A tryptophan on one of the target's helices, with leucine and methionine side chains nearby, marked the site in an inosine/uridine-preferring nucleoside hydrolase domain-containing protein from Elasmobranchii. All structures and binding effects described here were computed, not measured.

Target sequence: MDPTFPSKLKSLYIMGGNTEGRGNVRVSGEFNFVTDPEAASIVFSHYTCPTYIAPLEYTLRHVVPWDFFKKWIDQNTEKAQFMKKITALTTEYTKSDEGSNQLLFGDGFQSCDSYAMAAAIDESVVTEDAQYGVTVELHGTMTRGMMVLDTLDLLKLKHKVTVFLKCDMEKFKQLLMNALK

The 75-residue starting minibinder: GRPKTLEDYKALFKKQAEEVSAYVKEELRTGDLSDPDFLVYLALVISTAKFPMRISGTVDHELVAASVVAKFKDN

Co-folded model of the target and the binder:
Amino acid sequence: MDPTFPSKLKSLYIMGGNTEGRGNVRVSGEFNFVTDPEAASIVFSHYTCPTYIAPLEYTLRHVVPWDFFKKWIDQNTEKAQFMKKITALTTEYTKSDEGSNQLLFGDGFQSCDSYAMAAAIDESVVTEDAQYGVTVELHGTMTRGMMVLDTLDLLKLKHKVTVFLKCDMEKFKQLLMNALK
Amino acid sequence: GRPKTLEDYKALFKKQAEEVSAYVKEELRTGDLSDPDFLVYLALVISTAKFPMRISGTVDHELVAASVVAKFKDN
């Protein structure tokens, strides 16, 4: 990584991590952070630009309802047809006996990474947030990849991260509709 | 036909993740990164690969890294 790269950034928007210690890949870890904990740690320790996180909980509490999802992928466009194709297996799996046992929460389409992008494009999509110091656990046998929120500010980290809590779903849905035109 | 097993789904999800990863890499090369609608679309496509990667146990680190949105001071 270019050591001068952090100084070139205006802001970062990240989908990843979790705030409640309930993981989707390991006991306490979220997929994006568990995939490369060192990279996640570097972002929080080396980058000083405004940093925003859409954690797993934010995405699961704001799932896209299935009735909207159907309208969304039934648009008569190439992008909607491609999205319909690439989501079909996931939809089948979540309705199957095999997949239904692995649902975390929410009854709807989980669009995860789009929440961070939506906020980057129109920050008014986020209606509630909080700021915390954040670290990533690198060494624990059970906790490697865990996003660690310093909610009491005990570590006195200089760089605080904005964690998204609530989403304006009407604005978010409009961004989704526009994306598949 | 018989119901799909978990192993059947894992194999199918692995193939889907590879297809989506190839698609995203081409779109990043050719697409209009200044178009906010295209950016949201690409983030959605990337998102569809993460569930397959999680279930199948396969990982494309470039695709995971592509889920980070950076705004630059000069751009």
């Amino acid at each position: 990584m270019d050591p001068t790269f952090p100084s070139k950034l205006k802001s970062l928007y990240i989908m990843g991590g979790n705030t409640e210690g309930r993981g989707n890949v390991r006991v306490s870890g979220e997929f994006n952070f568990v995939t490369d904990p060192e990279a996640a740690s570097i972002v929080f320790s080396h980058y000083t630009c405004p940093t925003y996180i859409a954690p797993l909980e934010y995405t699961l509490r704001h799932v896209v309802p299935w009735d909207f999802f159907k309208k969304w992928i039934d648009q008569n466009t190439e992008k909607a047809q491609f999205m319909k194709k690439i989501t079909a297996l996931t939809t089948e799996y979540t309705k199957s006996d095999e997949g239904s046992n692995q649902l975390l929460f929410g009854d709807g389409f989980q669009s995860c990474d789009s929440y961070a992008m939506a906020a980057a494009i129109d920050e008014s999509v986020v209606t509630e947030d909080a700021q915390y110091g954040v670290t990533v656990e690198l060494h624990g046998t059970m906790t490697r990849g865990m996003m660690v929120l310093d909610t009491l500010d005990l570590l006195k980290l200089k760089h605080k991260v904005t964690v998204f809590l609530k989403c304006d779903m009407e604005k978010f849905k409009q961004l989704l509709m526009n994306a598949l035109k | 036909g018989r119901p799909k097993t978990l192993e059947d789904y894992k194999a199918l999800f692995k193939k889907q993740a590879e297809e989506v990863s190839a698609y995203v890499k081409e779109e990043l090369r050719t697409g209009d990164l200044s178009d906010p609608d295209f950016l949201v679309y690409l983030a959605l496509v990337i998102s569809t690969a993460k569930f397959p990667m999680r279930i199948s146990g396969t990982v494309d680190h470039e695709l995971v890294a592509a889920s980070v949105v950076a705004k630059f001071k000069d751009n």

The binder's second helix ran across the site, placing L44 against that tryptophan, target W72, and pairing K50 with target D113. Its first helix lay along target residues F82 to Y93, its third met target F31 and T35, and a short strand paired with the target backbone from K10 to Y13.

## Mutant 1: L44F+V69F

L44F+V69F was predicted to be tolerated, and the start remained the running best. Binder F44 kept the leucine's contacts and also reached target M83, F109 and S111. On the strand, binder F69 retained its backbone pairing with target Y13 but exchanged target A120 for D113 and A116. The wider packing brought no clear benefit.

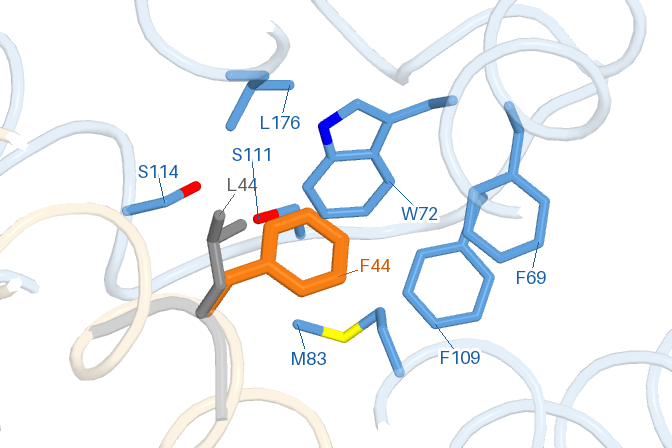
L44F among target W72, M83 and F109, with the old side chain gray, the new one orange and target residues blue. Here and below, any dashes link polar atoms that lie close in one sampled model; the text goes by what most predictions agree on, which may be fewer bonds.

## Mutant 2: Y23A+Y41F

Y23A+Y41F left the modelled interaction essentially unchanged and was not kept. In the first helix, binder A23 still touched target F82, while binder F41 in the second added target F82 and M83. Either the ring at 23 and the hydroxyl at 41 were dispensable, or the effects cancelled.

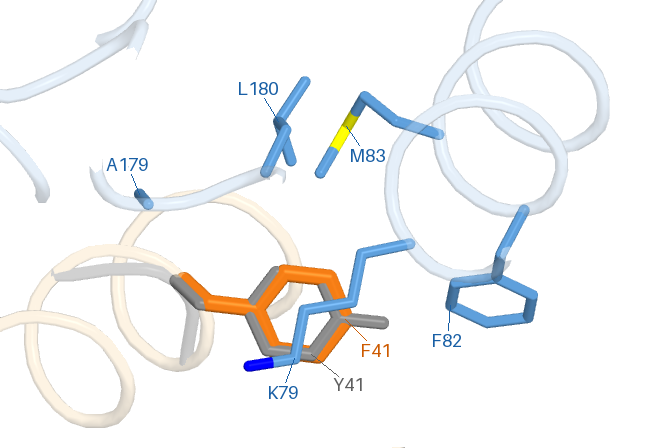
Y41F beside target K79, F82, M83 and L180.

## Mutant 3: F13I+P36F

The prediction for F13I+P36F was neutral, so the start stayed. Binder F13 had rested on target L89, T90 and Y93, whereas isoleucine only grazed L89. Binder F36 met target I121, as proline had. The contacts did not explain why thinner first-helix packing carried no evident cost.

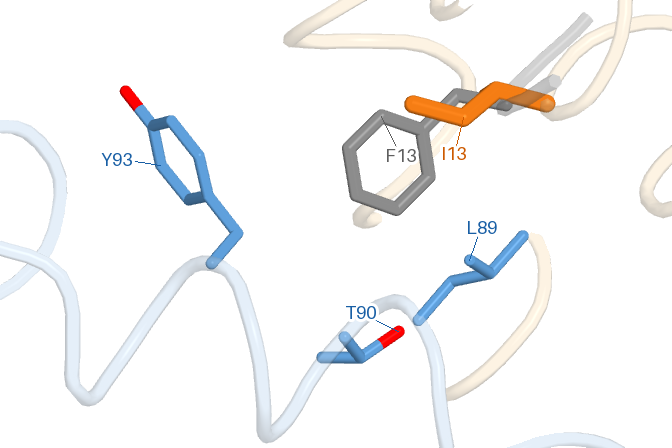
F13I facing target L89, T90 and Y93.

## Mutant 4: D37N+L44I+V64I

D37N+L44I+V64I was computed to be tolerated, without displacing the start. Binder N37 stayed on target N178, suggesting that this contact needed no charge. Binder I44 added target M83, and I64 in the third helix lost target N32 while holding F31 and T35.

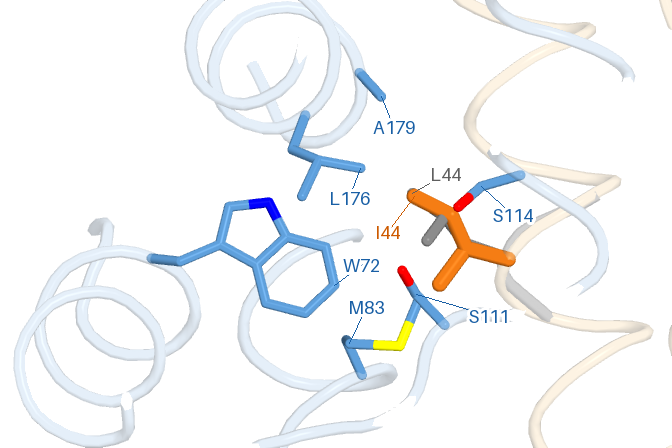
L44I near target W72, M83 and L176.

## Mutant 5: I46L+T48V+V69F

With I46L+T48V+V69F, predicted binding held steady and nothing was carried forward. Binder L46 made fuller contact with target D113. Binder V48, similar in shape to threonine but lacking its hydroxyl, touched target T87 as well as I86. Binder F69 again traded target A120 for A116.

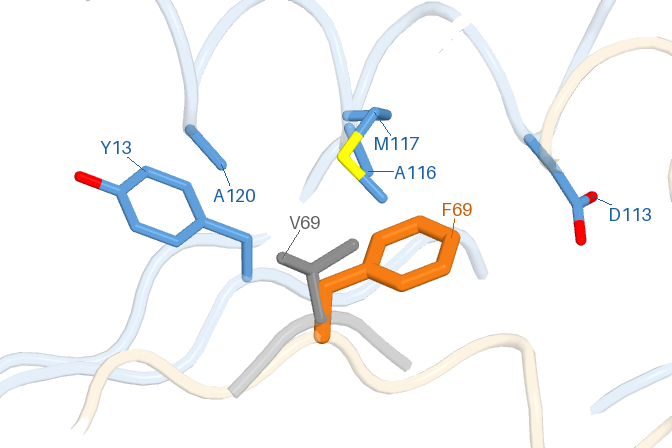
V69F beside target Y13, A116, M117 and A120.

## Mutant 6: Y9R+Y41D

Y9R+Y41D was predicted to be damaging and was dropped. Binder Y9 had packed around target L89 and Y93 and hydrogen-bonded to E92, while binder Y41 had lain against target K79, A179 and L180. The mutant could not be placed reliably, so its contacts were unknown. Charges may have suited these partly nonpolar surfaces poorly, but neither substitution was tested alone.

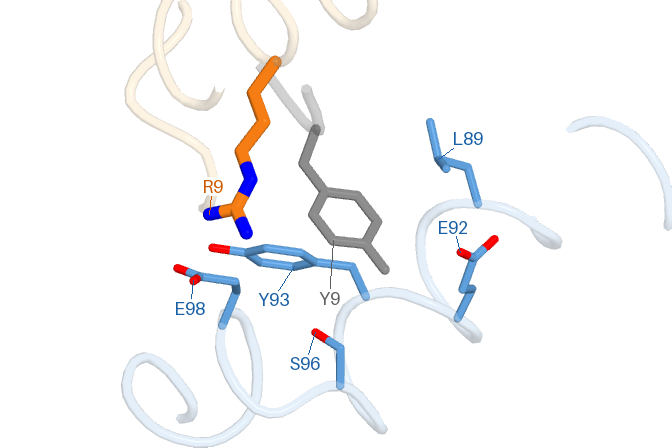
Y9R laid onto the earlier design's pose, near target L89, E92 and Y93.

## Mutant 7: P36I+K50R+F72I

P36I+K50R+F72I made no appreciable difference to modelled binding and was set aside. Binder R50, still positive, preserved the salt bridge to target D113 and the hydrogen bond to N32, though it left F31. Binder I36 stayed on target I121, and I72 on the strand kept target F5 but lost K8 and L9.

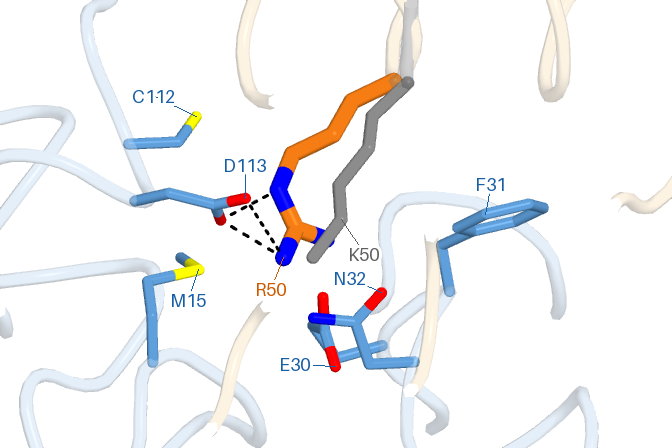
K50R with target F31, N32, C112 and D113.

## Mutant 8: D37N+V40I+L44S

D37N+V40I+L44S was predicted to be tolerated, leaving the start in place. Binder N37 kept target N178, and I40 spread from target A179 onto M117, A118, I121 and L176. Binder S44 lost target L176 but still touched W72 and hydrogen-bonded to S114. These gains may have offset the missing leucine.

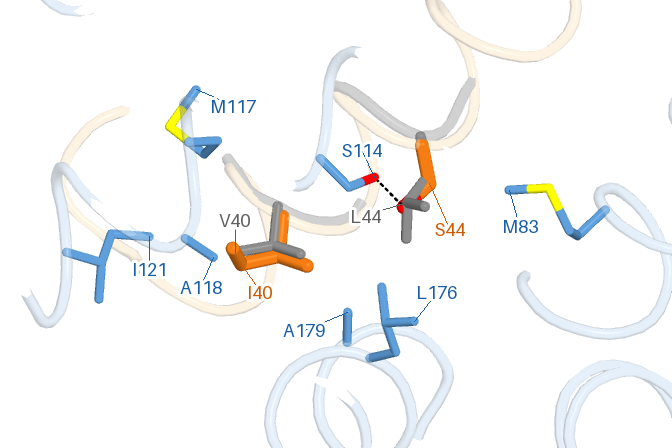
V40I+L44S near target S114, M117, I121 and L176.

## Mutant 9: L44S+V69F

The modelled interaction got neither stronger nor weaker with L44S+V69F, which was not retained. Binder S44 again hydrogen-bonded to target S114, and binder F69 lay on target A116 and M117. Read alongside mutant 1, this suggested that position 44 accepted either a small polar group or a large ring in this background.

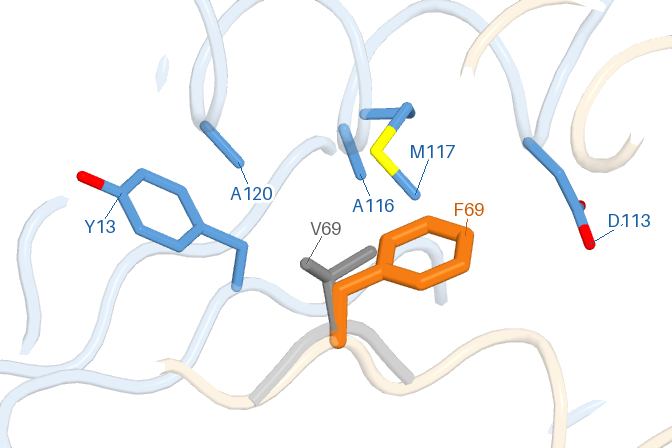
V69F near target Y13, A116 and M117.

## Mutant 10: V40W+V45I

V40W+V45I was predicted to be advantageous and became the running best. Where valine had touched only target A179, binder W40 also covered target S114, M117, A118, I121, L175 and L176, and hydrogen-bonded to the L175 backbone. Binder I45 added target M83 to F82 and I86, although binder P36 and D37 lost their contacts. Fuller hydrophobic packing plausibly helped, with the share of each substitution unresolved.

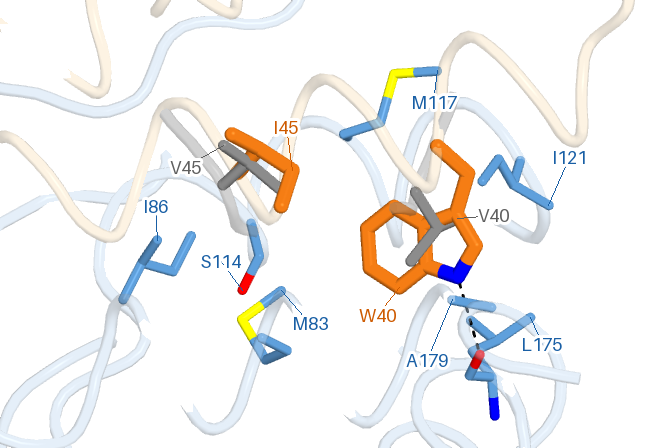
V40W+V45I against target M83, I86, M117 and L175.

## Mutant 11: L44F+T48V+F72P

Adding L44F+T48V+F72P made the modelled interaction stronger, and all three joined the running best. Binder L44 had by now touched only target L176, whereas F44 also reached target W72, M83, S111 and S114. Binder V48 swapped target M83 for T87. Binder P72 gave up packing on target F5 and merely brushed L9, which binder A70 now met. L44F and T48V had each appeared in neutral mutants, so the gain may have depended on the combination, the new background or the proline.

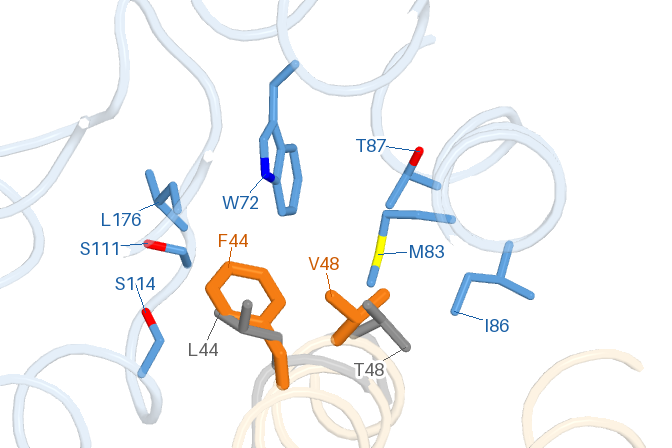
L44F+T48V among target W72, M83, I86 and T87.

## Mutant 12: W40V+I45V+P72F

The triple reversion W40V+I45V+P72F was predicted to be severely damaging and was discarded. Binder V40 retreated to target A179 and V45 to target I86, while binder F72 recovered target F5, K8 and L9. Lost packing along the second helix was one possible cause, but no single reversion could be blamed.

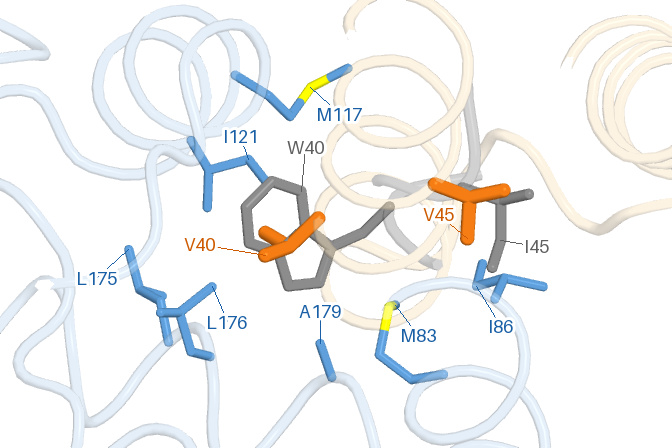
W40V+I45V near target M83, I86, M117 and A179.

## Mutant 13: F44D+R54E+H61R

With F44D+R54E+H61R, the modelled interaction got much weaker, so the running best stood. Binder D44 touched target W72 and hydrogen-bonded to S114, but lost M83, S111 and L176. Binder E54 lost the hydrogen bond to target Q102, while R61 gained a salt bridge to target D36. Since serine had been tolerated at 44, burying a charge seemed a likelier problem there than losing bulk, though the other substitutions may have contributed.

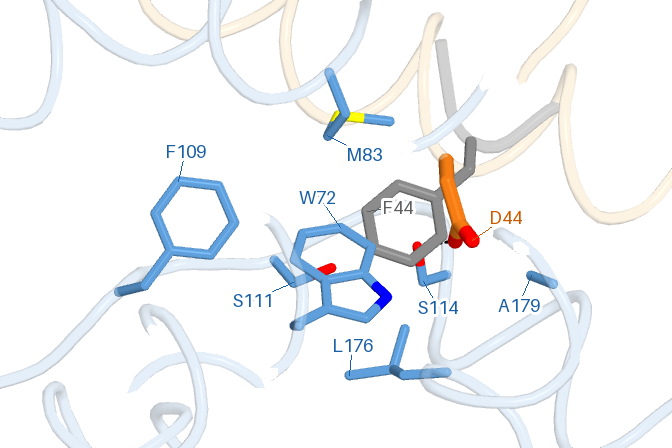
F44D among target W72, M83, S114 and L176.

## Mutant 14: A66I+K73R

A66I+K73R weakened predicted binding and was not kept. Binder position 66, in the third helix, had no consistent target contact before or after. Binder R73 kept the lysine's contacts with target S7 to K10 and added a hydrogen bond to the L9 backbone. These contacts left the decline unexplained.

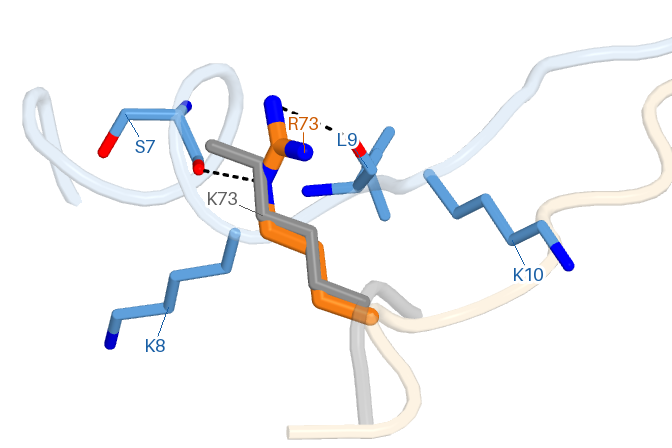
K73R beside target S7, K8, L9 and K10.

## Mutant 15: F51N+H61N

F51N+H61N was computed to be highly damaging and was dropped. In the second helix, binder F51 had packed against target T90 and Y93, whereas N51 reached only T90. Binder position 61 just skimmed target T35 either way, making the lost aromatic contact the likelier cause.

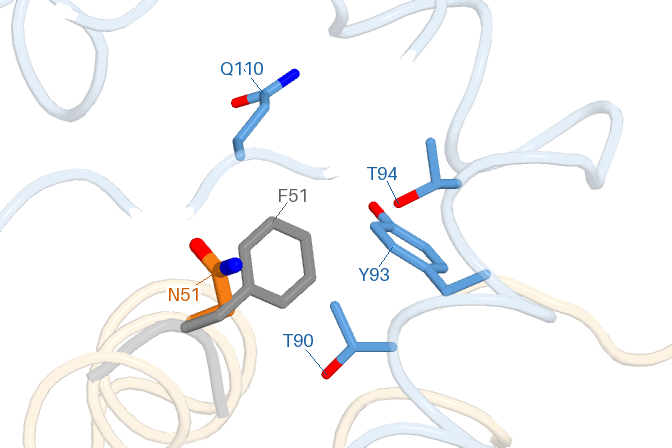
F51N facing target T90 and Y93.

## Mutant 16: W40V+P52M

W40V+P52M made the modelled interaction much stronger and became the running best. Binder V40 touched only target A179, but binder P36, D37 and L39 regained target I121, N178 and M117, respectively. Binder M52 only grazed target T90, as proline had, plus I86, so the contacts hardly explained so large a gain. Removing a proline may have regularized the second helix, though P52M was never tested alone. W40V had also appeared in mutant 12, so it did not by itself decide the outcome.

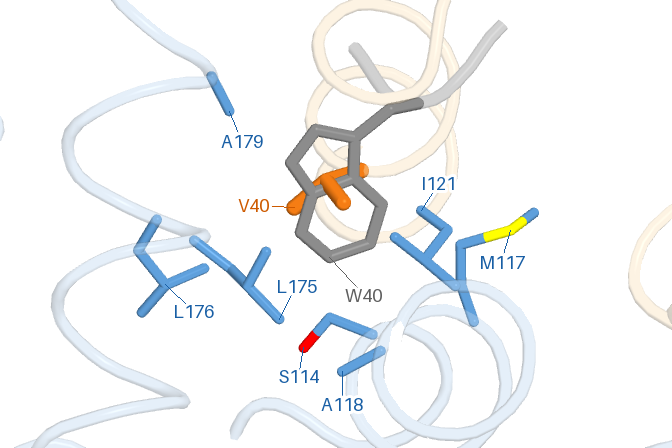
W40V near target M117, I121, L175 and A179.

## The resulting design

Mutant 16 was the overall best, carrying L44F+V45I+T48V+P52M+F72P relative to the start. It was predicted to bind far better than the starting design, with a confidently modelled interface.

Final sequence: GRPKTLEDYKALFKKQAEEVSAYVKEELRTGDLSDPDFLVYLAFIISVAKFMMRISGTVDHELVAASVVAKPKDN

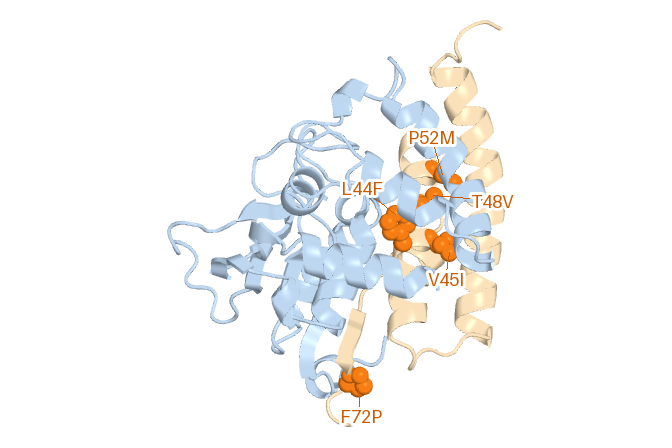
The final complex, with the target pale blue, the binder pale orange and side chains that differ from the start as orange spheres.

## What the predictions favored

The predictions favored a largely hydrophobic face on the binder's second helix: phenylalanine at 44 against target W72, isoleucine at 45 against target F82, M83 and I86, and aromatic rings at 41 and 51, the latter on target Y93. Valine sufficed at 40 and 48 in the design with methionine replacing proline at 52. Around this face, the best design kept a positive side chain at binder position 50 for target D113, R54 for target N24 and Q102, and Y9 for target E92 and Y93. The binder strand paired through its backbone at 69 and 71 and needed no ring at 72.

Although every substitution was judged in combination, the predictions argued against aspartate at binder positions 41 or 44, arginine at 9, charge reversal at 54, a small polar residue at 51, and A66I together with K73R.